# Exploring a minibinder's interface with an MmcQ-like protein

The starting design is a helical minibinder of 75 residues, modelled with its first and third helices against an MmcQ-like protein from Flavobacteriales.

Target: MLLKTTKFKTLVSTFGIQYTNFSAVTRDEALSYAAELPQAEVTTPFGPDHLVLKVAGKMFAIIPLDEPEPVGMALKFPPEELDDLRAEYPCLERASHMSPVHWSAVRLDGSAPTRTLTAWIRQSYNLVLAGLPKKIRANYPTL

Starting design: EEEEEEDEGFQEIIQALIKAAIRAKKNQNYEGIEELLKIAKELAKKSGGSNRAVLRFLIRMLKRMMREMEERRRQ

Predicted structure:
């Protein structure tokens, strides 16, 4: 995918070619997308530098507060898909201090569509719910 | 240890303020954002340590929301 290379970024900046990147998602917008999910809780278990989104006491998103935009939001991914996704989406980076098998940082730099980001946020939320005991999971939405 | 009770109450307050800010921005409720900013500033005066640091982040977020709403209104 030539549109995801350093050469493309240089070409766009040098010649003013219409970019194919999408609108970057701000930290506040990412927080809104995650916090609006049913029964999502916004917490600060690691101190003031990160907001941690939880559902049923389990983390599904981590948003740094003390880095400049574009921020890297950490989300859970299906471990069987993550290698392929990293190859397809350059915005998927290693999430510091998190299991690289289950977690990836998503650089909110506009290189993926907003709908892809919101789908990944919902997917992370759903993965957390899928790991809950059946009785507990029944208290949450099916999507 | 009293720190656990304070932390639990502070977490509930922070969550409530953040969710209220998100709702107010979504509904274009500028006056609601202004009121939340006033509350966050008063709480920050009464807080210290990491609680104050999180409130300072919230204050910056609310100010940014107001600026964005003002700019859209002028277009």
């Amino acid at each position: 995918m030539l549109l995801k290379t350093t050469k493309f970024k240089t070409l766009v900046s040098t010649f003013g070619i219409q970019y194919t990147n999408f609108s970057a998602v701000t930290r506040d917008e990412a927080l809104s997308y995650a916090a609006e999910l049913p029964q999502a809780e916004v917490t600060t278990p690691f101190g003031p530098d990160h907001l941690v989104l939880k559902v049923a006491g389990k983390m599904f998103a981590i948003i740094p507060l003390d880095e400049p935009e574009p921020v890297g939001m950490a989300l859970k991914f299906p471990p069987e898909e993550l290698d392929d996704l990293r190859a397809e989406y350059p915005c998927l980076e290693r999430a510091s201090h998190m299991s690289p098998v289950h977690w990836s940082a998503v650089r909110l730099d506009g290189s993926a569509p907003t709908r892809t980001l919101t789908a990944w946020i919902r997917q992370s939320y759903n993965l957390v719910l899928a790991g809950l005991p059946k009785k507990i999971r029944a208290n949450y939405p099916t999507l | 240890e009293e720190e656990e009770e304070e932390d639990e109450g502070f977490q509930e307050i922070i969550q409530a303020l953040i969710k209220a800010a998100i709702r107010a921005k979504k509904n274009q409720n500028y006056e609601g954002i202004e009121e939340l900013l006033k509350i966050a500033k008063e709480l920050a005066k009464k807080s210290g340590g990491s609680n104050r640091a999180v409130l300072r982040f919230l204050i910056r977020m609310l100010k940014r929301m107001m600026r964005e709403m003002e700019e859209r209104r002028r277009q």

The binder's first helix runs from the target's strand around Val42 to the helix bearing Leu31 and Glu36. Its third helix reaches from the target's Pro48 loop to Arg27 and Asp28. Every structure and verdict here comes from computation, with no affinity measured. Each round tests one binder mutation against the baseline, the best design so far.

## Round 1: Lysine in place of Met61

Problem: Met61 rests against the target's Asp28. How does lysine fare beside this acid?

Solution: The model rates the variant less likely to bind and cannot place it reliably. Despite the opposite charges, this spot may suit methionine's nonpolar chain better.

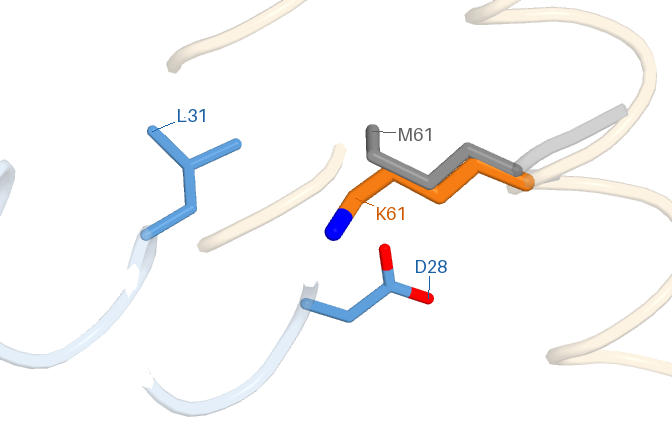
Lysine in place of Met61, overlaid on the earlier pose near Asp28 and Leu31, with the old side chain gray, the new orange and target residues blue. Each close-up shows one of several predicted models, with close polar atoms joined by dashes; a bond that most other predictions lack is treated as absent in the text.

## Round 2: Leucine in place of Ile14

Problem: Ile14 has no lasting contact with the target. Does its isomer make a difference?

Solution: This design is more likely to bind, by the model, and becomes the baseline. Leu14 grazes the target's Thr44 and Leu51. The binder's Phe57 gains the target's Leu31 and Leu51, while Ile18 loses Leu51, so the benefit may come from repacking nearby.

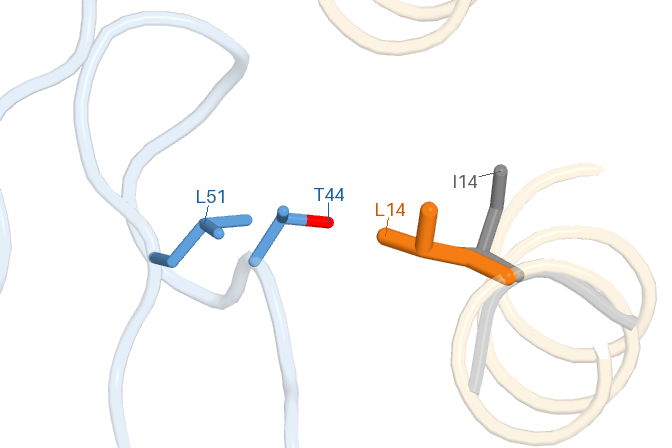
Leucine in place of Ile14, with the target's Thr44 and Leu51.

## Round 3: Glutamine in place of Lys41

Problem: Lys41, on the second helix, stays clear of the target. What does removing its charge do?

Solution: The predicted chance of binding is about the same, so lysine stays. Gln41 is also outside the interface, which probably explains the indifference.

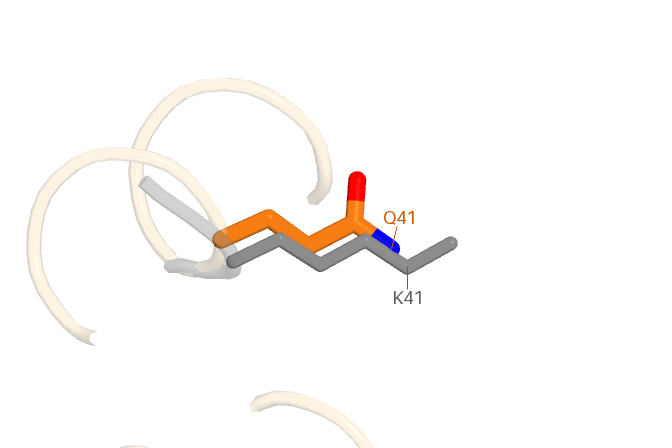
Glutamine in place of Lys41, with no target residue close enough to draw.

## Round 4: Methionine in place of Leu14

Problem: Leu14 only brushes the target's Thr44 and Leu51. What happens with a longer side chain?

Solution: The model sees binding as about equally likely, and leucine remains. Met14 lies against the target's Thr43 and Thr44, but the closer contact brings no evident gain.

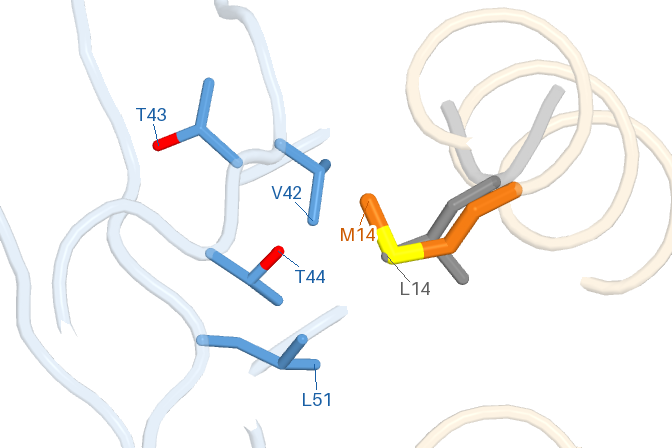
Methionine in place of Leu14, with the target's Val42, Thr43, Thr44 and Leu51.

## Round 5: Histidine in place of Met61

Problem: Met61 still adjoins the target's Asp28. How does a polar ring compare?

Solution: Binding becomes far less likely, by the model, and methionine stays. No dependable pose emerges. Together with lysine's result, this suggests that position 61 prefers a nonpolar side chain.

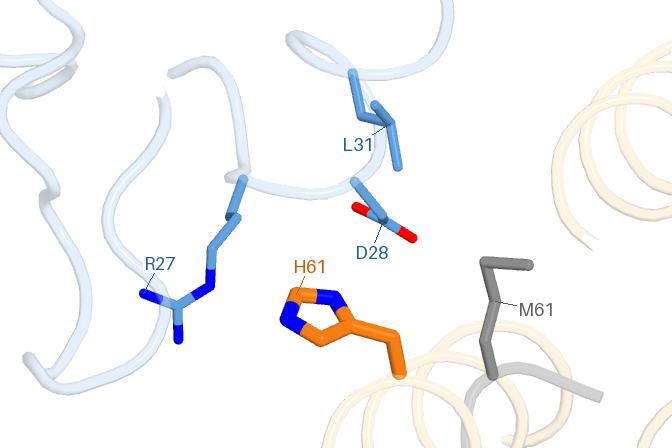
Histidine in place of Met61, with the target's Arg27, Asp28 and Leu31.

## Round 6: Leucine in place of Phe57

Problem: Phe57 touches the target's Arg27, Leu31, Leu51 and Leu65. What follows from a smaller hydrophobic residue?

Solution: The modelled likelihood of binding hardly moves, so phenylalanine stays. Leu57 meets the target's Arg27, Asp28 and Leu31, giving up Leu51 and Leu65. Other shifts may compensate: the binder's Val54, for example, trades the target's Pro48 for Leu51.

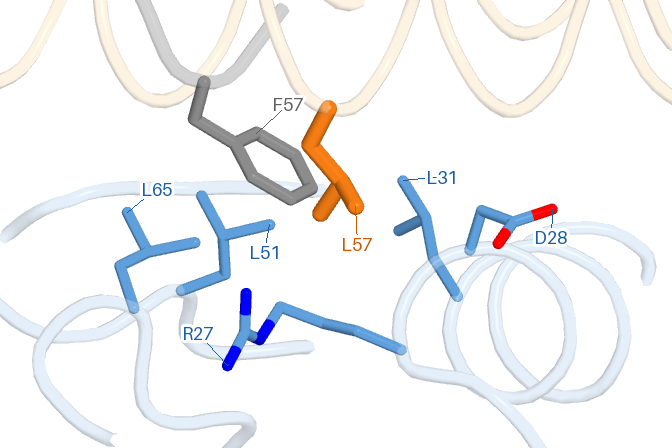
Leucine in place of Phe57, with the target's Arg27, Asp28, Leu31, Leu51 and Leu65.

## Round 7: Lysine in place of Ala53

Problem: Ala53 just reaches the target's Pro48. How does a long, positive side chain do here?

Solution: The model finds this variant more likely to bind, making it the baseline. Lys53 leans on the target's Pro48 and forms a salt bridge with Asp49. Lysine probably suits both neighbors, offering carbons to the proline and charge to the acid.

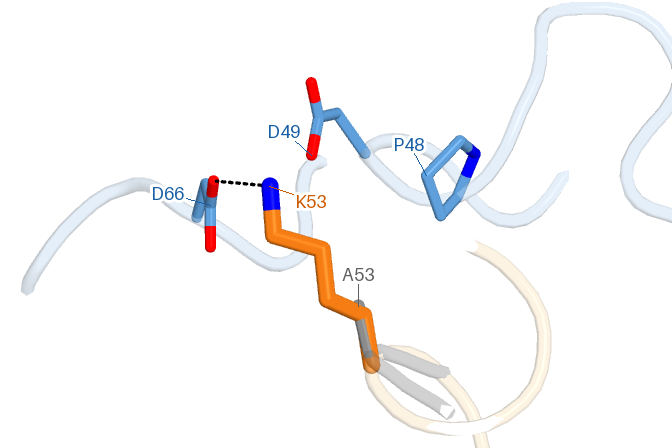
Lysine in place of Ala53, with the target's Pro48, Asp49 and Asp66.

## Round 8: Tryptophan in place of Ile18

Problem: Ile18 nestles against the target's Leu31 and Val42. What does extra bulk do?

Solution: By the model, binding is less likely, and isoleucine stays. Trp18 keeps both contacts, but the binder shifts. Despite new contacts elsewhere, its Gln15 and Lys19 lose their hydrogen bonds to the backbone of the target's Val42 and Ala40. The large ring seems to push the helix out of position.

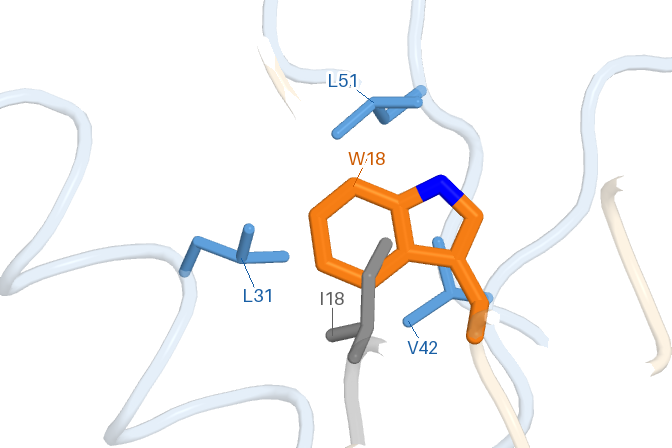
Tryptophan in place of Ile18, with the target's Leu31, Val42 and Leu51.

## Round 9: Methionine in place of Leu14

Problem: Leu14 still skims the target's Thr44 and Leu51. How does methionine fare with Lys53 now in the binder?

Solution: It is again about as likely to bind in the model, so leucine is kept. Met14 contacts the target's Val42, Thr43 and Thr44, showing that more contact need not improve a prediction.

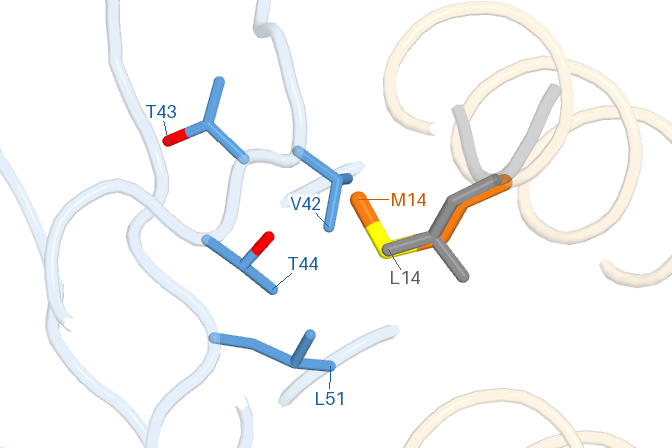
Methionine in place of Leu14 in the Lys53 design, with the target's Val42, Thr43, Thr44 and Leu51.

## Round 10: Arginine in place of Ile22

Problem: Ile22 sits against the target's Ser32 and Glu36. What comes of putting a positive charge there?

Solution: The variant is far less likely to bind, by the model, and is dropped. Its placement is uncertain. Arginine may be too long and polar for a spot so close to the target's helix.

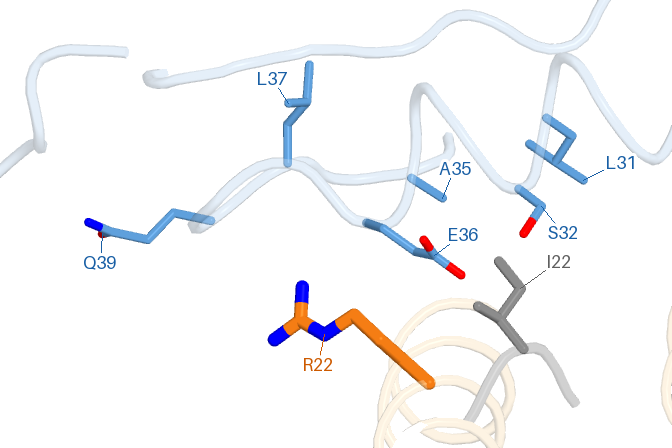
Arginine in place of Ile22, with the target's Leu31, Ser32, Ala35 and Glu36 among those drawn.

## Round 11: Tyrosine in place of Arg64

Problem: Arg64 forms a salt bridge with the target's Asp28. How does an aromatic residue compare?

Solution: Predicted binding becomes less likely, so arginine stays. Tyr64 still touches the target's Asp28, but neutral contact apparently cannot replace the charge pair.

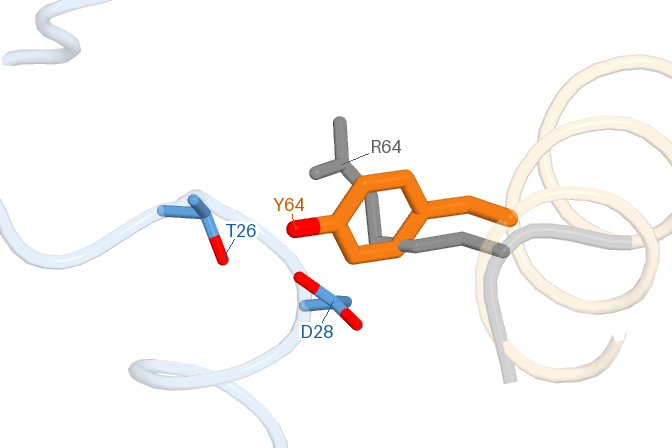
Tyrosine in place of Arg64, with the target's Thr26 and Asp28.

## Round 12: Leucine in place of Arg64

Problem: Arg64 remains paired with the target's Asp28. What about a compact hydrophobic residue?

Solution: The model judges this less likely to bind, and the baseline stands. Leu64 holds no contact with the target, while the binder's Arg60 approaches the target's similarly charged Arg27. The missing salt bridge is the likeliest cost.

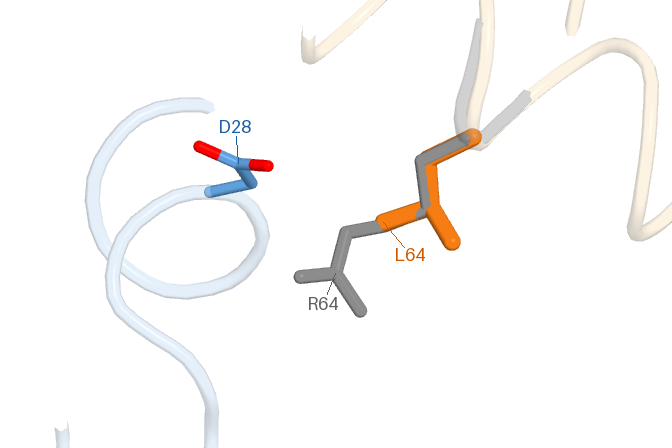
Leucine in place of Arg64 near the target's Asp28, with the old binder overlaid on the new pose.

## Round 13: Arginine in place of Ile18

Problem: Ile18 contacts the target's Leu31 and Val42. How does a flexible, charged residue fare?

Solution: Binding is far less likely in the model, so isoleucine remains. The variant has no trustworthy pose, plausibly because burying a charge among hydrophobic residues is costly.

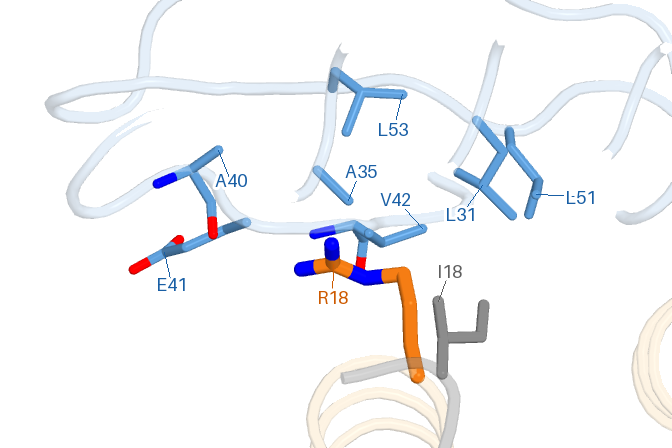
Arginine in place of Ile18, overlaid on the earlier pose, with target residues including Leu31, Val42 and Leu51.

## Round 14: Tryptophan in place of Phe57

Problem: Phe57 lies against the target's Arg27, Leu31, Leu51 and Leu65. What does a larger ring system do?

Solution: The model makes this design far more likely to bind, and it becomes the baseline. Trp57 keeps the three leucines and leaves Arg27, while the binder's Ile18 switches from the target's Val42 to Leu51. Leucine and phenylalanine fared alike here, so tryptophan's broad indole may cover the patch in a way neither can.

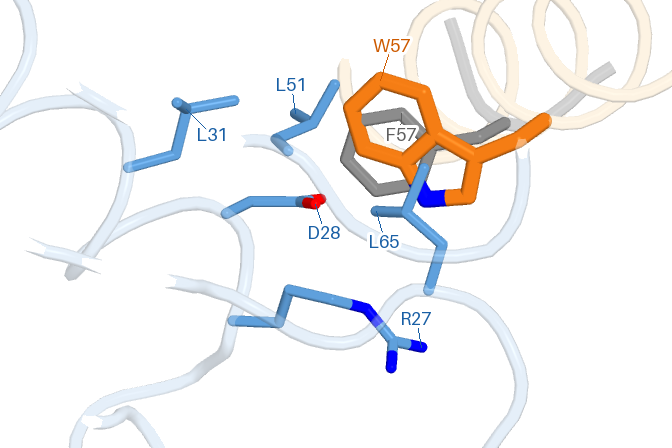
Tryptophan in place of Phe57, with the target's Arg27, Asp28, Leu31, Leu51 and Leu65.

## Round 15: Glycine in place of Arg64

Problem: Arg64 pairs with the target's Asp28 but also lies near its positive Arg27. What happens without the side chain?

Solution: The design is less likely to bind, by the model, and arginine is retained. Gly64 is out of contact, and the binder's Ile18 loses the target's Leu51. Glycine can weaken a helix, but the loss common to all three replacements is the salt bridge.

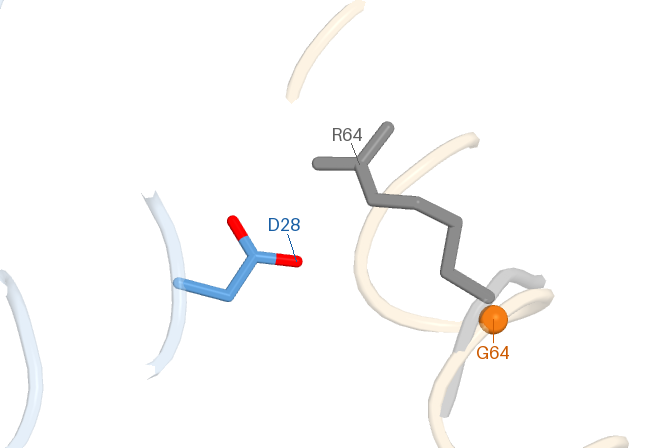
Glycine in place of Arg64, with the target's Asp28.

## Round 16: Arginine in place of Glu35

Problem: Glu35, on the second helix, makes no sustained target contact. Does reversing its charge matter?

Solution: The predicted likelihood of binding is essentially unchanged, so glutamate stays. Arg35 also lies away from the target, presumably too far for its charge to count.

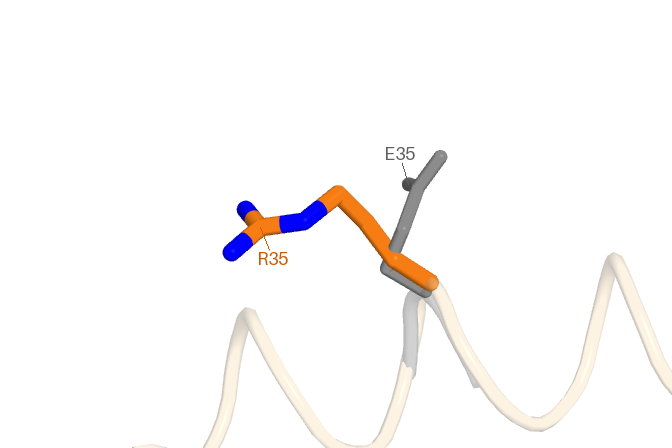
Arginine in place of Glu35, with no target residue close enough to draw.

## Round 17: Lysine in place of Arg56

Problem: Arg56, on the third helix, has no persistent partner on the target. How does another basic residue do?

Solution: Binding is about as likely as before, by the model, and arginine remains. Lys56 finds no partner either, and a new contact between the binder's Lys26 and the target's Glu36 brings no clear benefit.

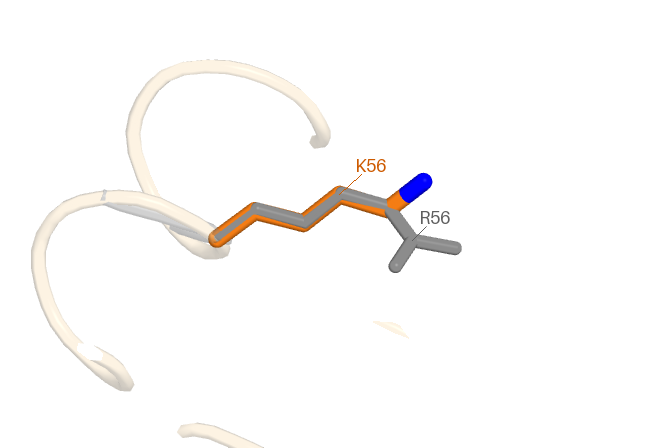
Lysine in place of Arg56, with no target residue close enough to draw.

## What this target wants from a binder

The best design carries Leu14, Lys53 and Trp57. By the model, it is far more likely to bind than the starting design, and its interface is predicted with confidence.

Final design: EEEEEEDEGFQEILQALIKAAIRAKKNQNYEGIEELLKIAKELAKKSGGSNRKVLRWLIRMLKRMMREMEERRRQ

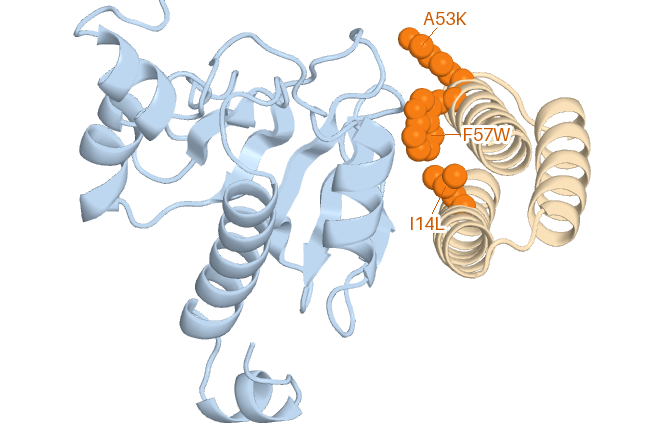
The final complex, with the target pale blue, the binder pale orange and side chains that differ from the start as orange spheres.

The predictions favor a hydrophobic center: tryptophan at binder position 57 over the target's Leu31, Leu51 and Leu65, with isoleucine at 18 alongside and leucine or methionine at 14. They also favor keeping the nonpolar Ile22 and Met61, even though both adjoin target acids.

Around that center, they favor positive side chains that form salt bridges, with Lys53 meeting the target's Asp49 and Arg64 its Asp28. The final model also pairs the binder's Lys26 with the target's Glu36, and has Gln11, Gln15 and Lys19 hydrogen bonding to the backbone of the target's Thr44, Val42 and Ala40. None of these four binder residues was varied.

The predictions argue against great bulk at binder position 18, charged or polar replacements at 18, 22 and 61, and giving up the charge at 64. The mutations tried outside the interface, at 35, 41 and 56, make little predicted difference.